Varying a minibinder against a Holliday junction resolvase

The target is a Holliday junction resolvase from Paenibacillus, or one domain of it: MKITVDIAPMGAVRMTQRSKFTSAAAQRYLNYKRLIGYTVKNHIKTAINGPVSVRMRFYYPIPQSFTKAQKQAARDGSKRPVVKPDIDNVVKGCFDALNKIAWTDDNHVVEESSSKWYSDRPRIEIEIEELGA

The starting design is a 72-residue minibinder: DEEEEKRLEAELKRLEKKLDDAIAAAFAAIEKFIDGGETDPEDARATRKAFANYKKVRDQVVKVRRKLAPLQ

Backbone model:
Amino acid sequence: MKITVDIAPMGAVRMTQRSKFTSAAAQRYLNYKRLIGYTVKNHIKTAINGPVSVRMRFYYPIPQSFTKAQKQAARDGSKRPVVKPDIDNVVKGCFDALNKIAWTDDNHVVEESSSKWYSDRPRIEIEIEELGA
Amino acid sequence: DEEEEKRLEAELKRLEKKLDDAIAAAFAAIEKFIDGGETDPEDARATRKAFANYKKVRDQVVKVRRKLAPLQ
């Protein structure tokens, strides 16, 4: 199944328990993860308890400071984001958001692939499949 | 062409600020829904509405960026 979350990929900040509840940046990131989970809940009624394969595509906003040629290359996929947030950071955010929502535990994800792209439509595309179902 | 490009760039800047405000409202709505135990149907409705408005503004941004692409 394929799910689109219409929000620009956001990177984690370092979070202590206190920072989680008092920092505006930490709260923004927490609510970003909540919206991912909320969106996926509309598509997956019961967390998958079997082995899971997941594919994620992260679409970053095209910087307005890019030249016209760079913007076109970004739109057609030949220029890729070599910028923060790092791919492992945005993947971890999705795993945190989807744990106990899409799958019963992160250890059920047995295959994972991810990629970073630019787009005029920043978003996260998540493809989730129960293996052997 | 230069005047149209300049006009669309100003509109894009305005819409991008509106987009930041819209996602902040969606974050506030989901936070309230979660803090209330995820059971209040009014908070659920407010979350859906805030996120739908965010998506509407995002689609407006996409439209302007598509109009700008051939001028850039």

The site includes a helical stretch of the target, carrying R28, N31, R34, L35 and Y38, and loops around D6, Q64 and R121. The binder lays two helices across it. All structures and binding outcomes here are computed predictions, not assay results. Each variant is made from, and compared with, the best design so far.

The first variant is L12F, in binder helix 1, where leucine grazes target Q64. Relative to the start, predicted binding deteriorates sharply. No reliable pose emerges, and so slight a contact does not explain the loss.

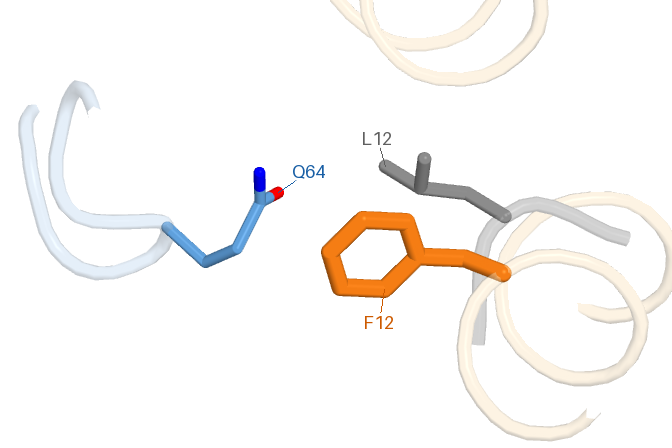
L12F beside target Q64, with the old side chain gray, the new one orange and target residues blue. Dashes in these pictures mark polar contacts in a single prediction; the text counts only contacts that most of the models share.

In F27E+L71D+Q72W, the helix 1 phenylalanine being replaced rests against target M10, R28, N31, Y32 and L35, while both tail residues brush target K68. The variant produces much looser predicted binding. Its placement is uncertain. A charge in that partly hydrophobic patch may be costly, but the replacements cannot be judged separately.

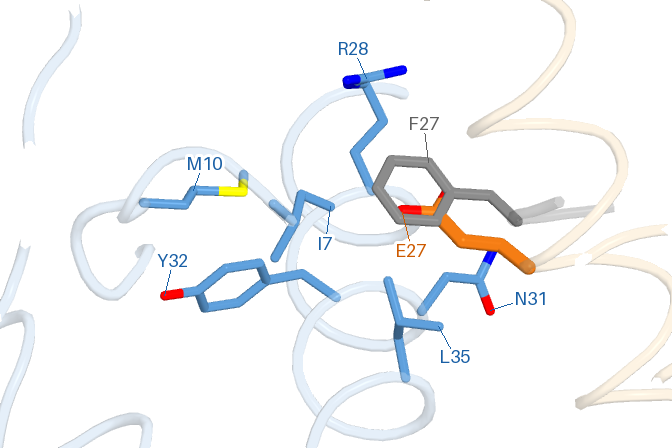
F27E with target M10, R28, N31, Y32 and L35.

F27W changes only that phenylalanine against the target helix. Its predicted effect is to weaken binding greatly. No convincing pose is found, perhaps because the larger ring lacks room.

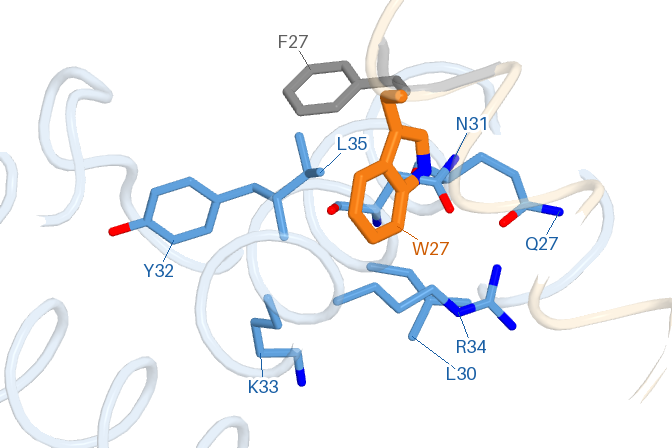
F27W laid onto the earlier pose, with target N31, Y32, R34 and L35.

R65D replaces a helix 2 arginine that lies against target D120 and hydrogen-bonds to its backbone. The modelled interaction loses much of its strength. The new contacts are unresolved, but aspartate plausibly loses the hydrogen bond and repels target D120.

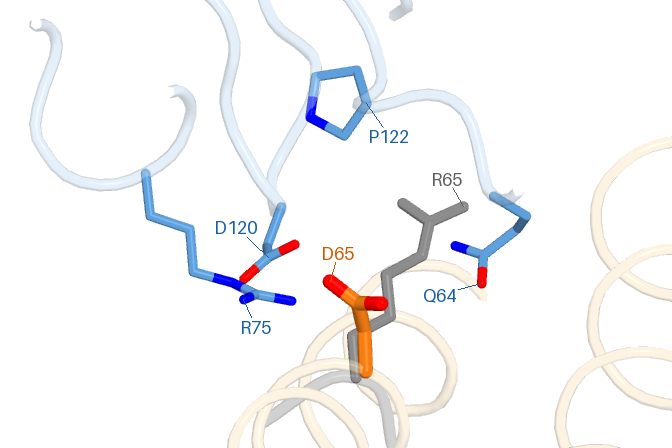
R65D laid onto the earlier pose, with target D120 and P122.

Next is R58Y+K63A+Q72W. In binder helix 2, R58 forms a salt bridge with target D6 and sits near the positive target R121, while K63 has no steady contact. Binder Q72 skims target Q64, K68, K71 and R75. This variant is predicted to bind more tightly and becomes the best design so far. Y58 lies against target D6 and R121 and hydrogen-bonds to the backbone of target P122. W72 meets target K68, and A63 stays free. The pose shifts, pairing binder D20 and E31 with target R28 and R34, respectively. Relief of charge repulsion may help, though no single replacement can take the credit.

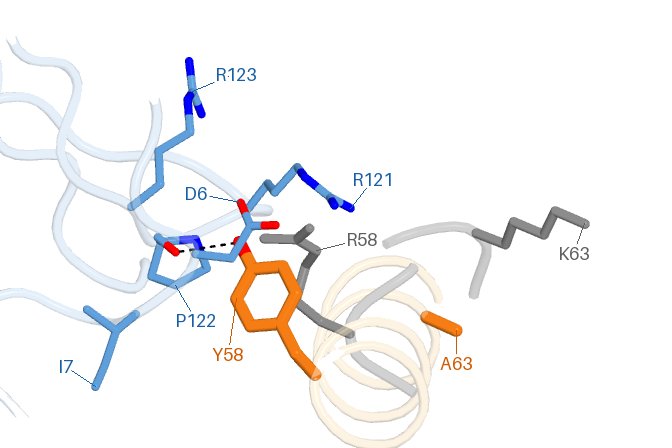
R58Y and K63A with target D6, R121 and P122.

Y58T exchanges that tyrosine, set against target D6 and R121, for a short side chain. It is predicted to reduce affinity greatly. The pose shifts, and threonine hardly reaches target R121 and misses the bond to target P122. A hydroxyl apparently needs the ring's reach here.

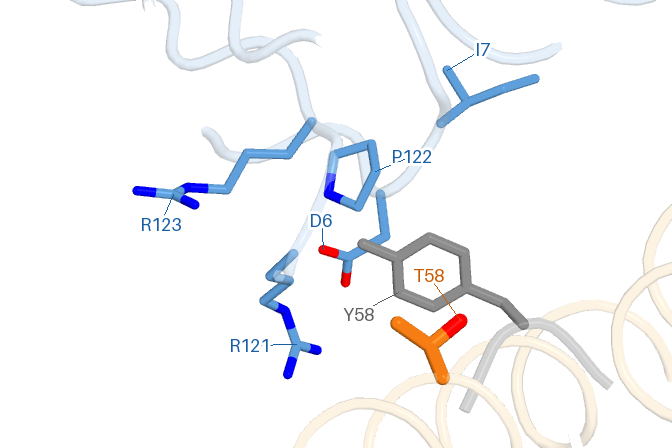
Y58T with target D6, R121 and P122.

K55S removes a helix 2 lysine lying near the like charge of target R121. Predicted binding deteriorates. Serine makes no lasting contact, while binder W72 gains one with target Q64. These changes do not explain the loss.

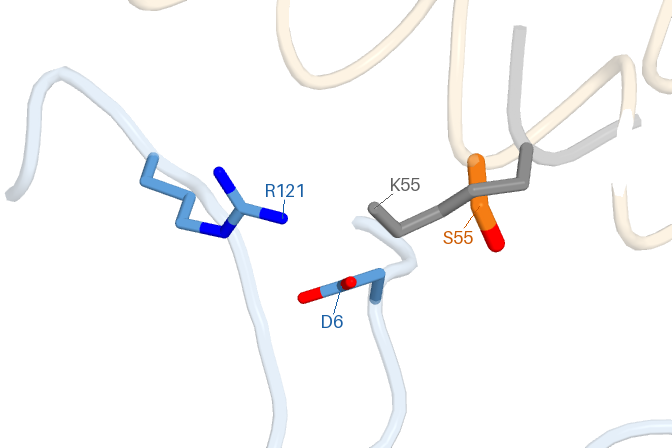
K55S with target D6 and R121.

I30D+Y58Q+R65L alters both binder helices, where I30 contacts target Y38, Y58 contacts target D6, R121 and P122, and R65 now rests on target P122. It produces far looser computed binding. No dependable pose results. Putting a charge at a hydrophobic contact and removing the tyrosine ring could both contribute.

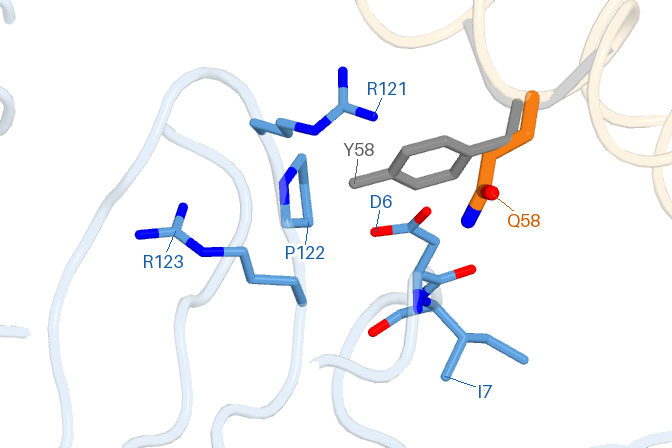
Y58Q laid onto the earlier pose, with target D6, R121 and P122.

Y54N+Y58P+V62W changes one face of helix 2. Binder Y54 hydrogen-bonds to the backbone of target D6 and touches target L35, while binder Y58 and V62 both lean on target R121. Together the replacements weaken predicted binding severely. The binder cannot be placed with confidence. Proline may disrupt the helix, but its effect is not isolated.

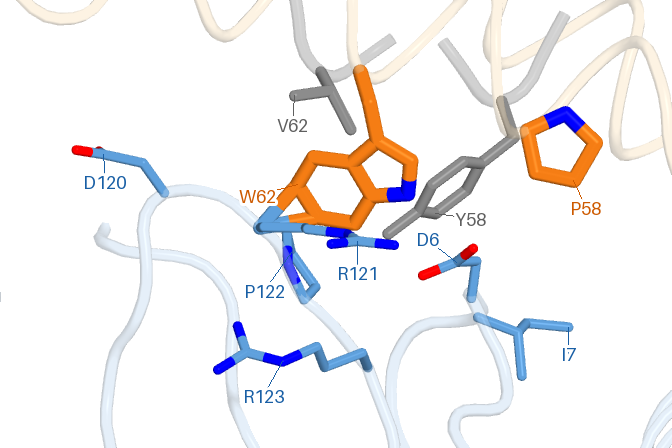
Y58P and V62W with target D6, D120, R121 and P122.

Y54F removes just the hydroxyl that bonds to the backbone of target D6. The modelled interaction loses a great deal of strength. The ring still rests on target L35, which points to the missing hydrogen bond as the cause.

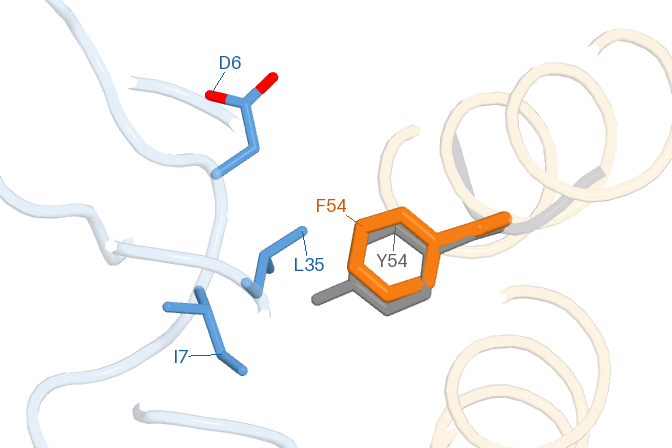
Y54F with target D6, I7 and L35.

E31G removes the helix 1 side chain that forms a salt bridge with target R34. The variant is expected to bind more tightly and is carried forward. Glycine only brushes target N31 and R34, and binder D20 loses its salt bridge too. In the shifted pose, however, binder F27 regains target M10 and R28 and makes a backbone hydrogen bond to target N31. A closer fit may outweigh the lost charge pairs.

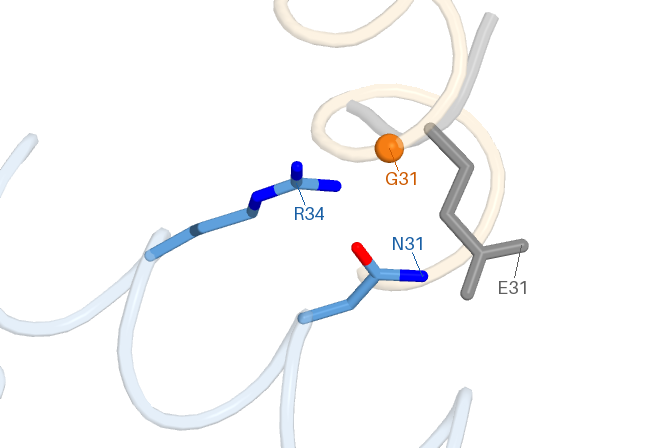
E31G with target N31 and R34, the old binder laid onto the new pose.

F27S replaces the ring now nestled among target M10, R28, N31, Y32 and L35. It is predicted to enhance affinity, giving a new best design so far. Serine hydrogen-bonds to target N31 and R34. The pose shifts again, bringing binder L12, I23 and F51 against target Q64, L35 and Y38, respectively, while binder I34 and D35 leave target R34. A small, neutral, polar residue seems to allow a fit that bulky rings do not, possibly helped by binder G31.

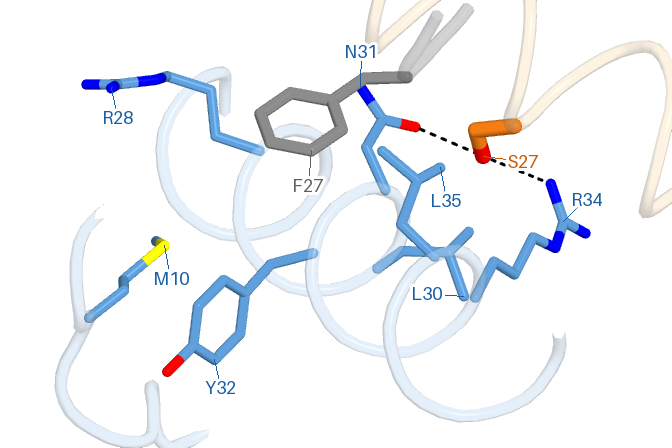
F27S with target M10, R28, N31, R34 and L35.

In T47E+Y54V+A69Y, the old residues are helix 2 T47 on target Y38, Y54 on target D6 and L35, and tail residue A69 on target R75. Predicted binding deteriorates steeply. There is no trustworthy pose. Losing the tyrosine hydroxyl could suffice, as Y54F suggests, though the other replacements may add to the cost.

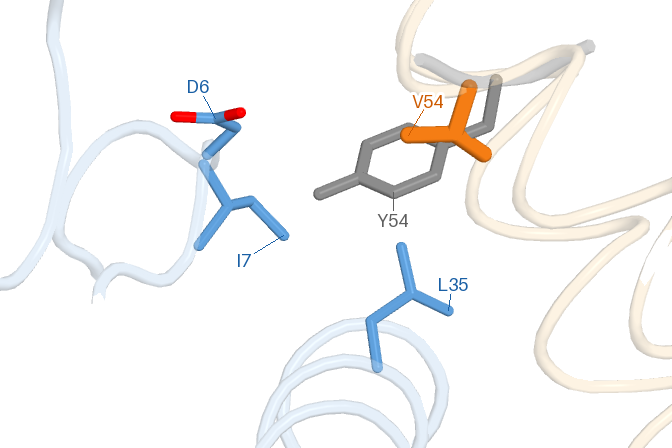
Y54V laid onto the earlier pose, with target D6, I7 and L35.

R48Y replaces a helix 2 arginine that just reaches target Y38. It produces roughly equivalent predicted binding and is not kept. Tyrosine makes the same glancing contact, suggesting a peripheral position.

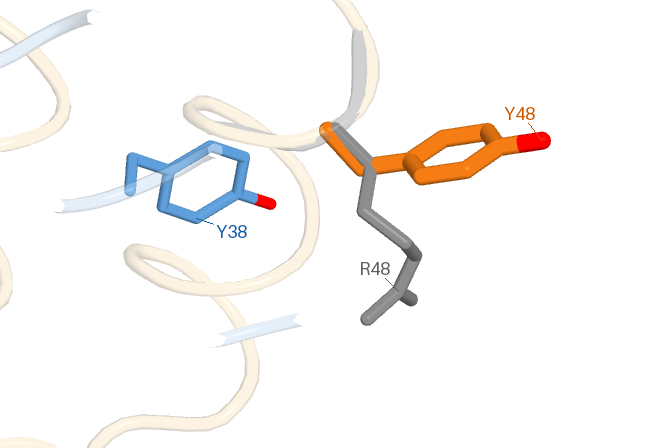
R48Y beside target Y38.

Y58E puts an acid in place of the tyrosine contacting target D6, R121 and P122. The computed effect is to weaken binding greatly. Glutamate still touches target D6 but loses the other partners, and the neighboring negative charges probably repel.

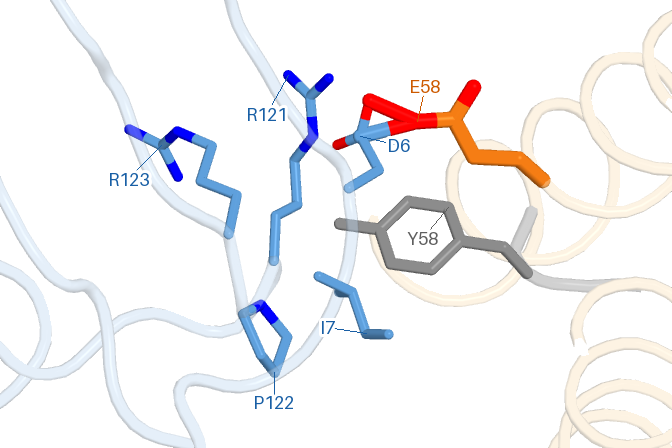
Y58E with target D6, R121 and P122.

A24T enlarges a helix 1 alanine in light contact with target N31. The modelled interaction keeps about the same strength, and alanine is retained. Threonine also only grazes target N31, and the binder's tail trades a contact with target K68 for contacts with target R75, without evident benefit.

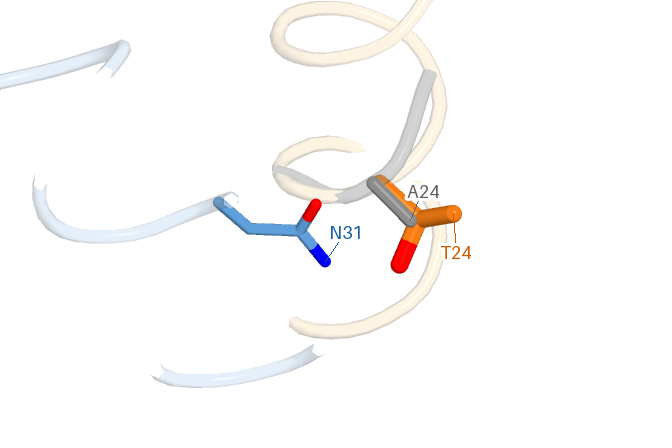
A24T beside target N31.

The best design overall carries F27S+E31G+R58Y+K63A+Q72W. Its interface is confidently modelled, and it is predicted to bind far more tightly than the start.

Its sequence is: DEEEEKRLEAELKRLEKKLDDAIAAASAAIGKFIDGGETDPEDARATRKAFANYKKVYDQVVAVRRKLAPLW

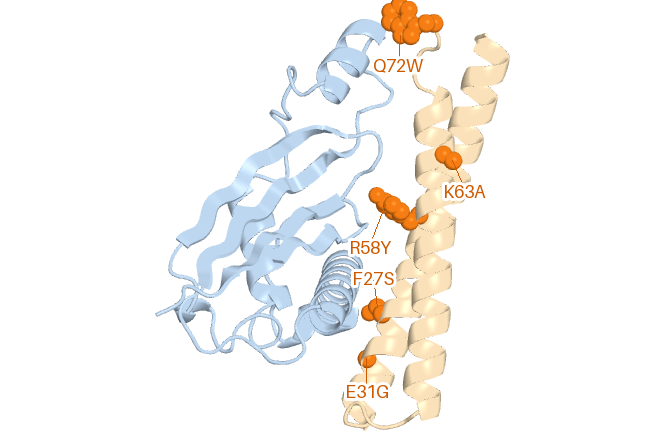
The final complex, with the target pale blue, the binder pale orange and side chains that differ from the start as orange spheres.

The predictions favor two tyrosines on binder helix 2, each combining ring packing with a hydrogen bond to the target backbone: Y54 to target D6, and Y58 to target P122. They also favor keeping binder R65 over aspartate, and keeping binder K55, which forms a salt bridge with target D6 in the final complex. On helix 1, they favor small residues facing target N31 and R34, with serine at 27 alongside glycine at 31. Hydrophobic binder residues I23, I30 and F51 cover target L35 and Y38, although none is varied alone.

The changes to avoid, by these predictions, are extra bulk at binder positions 12 and 27, loss of the hydroxyl at 54, a short side chain at 58, and acids at 58 or 65, near the target's own D6 and D120.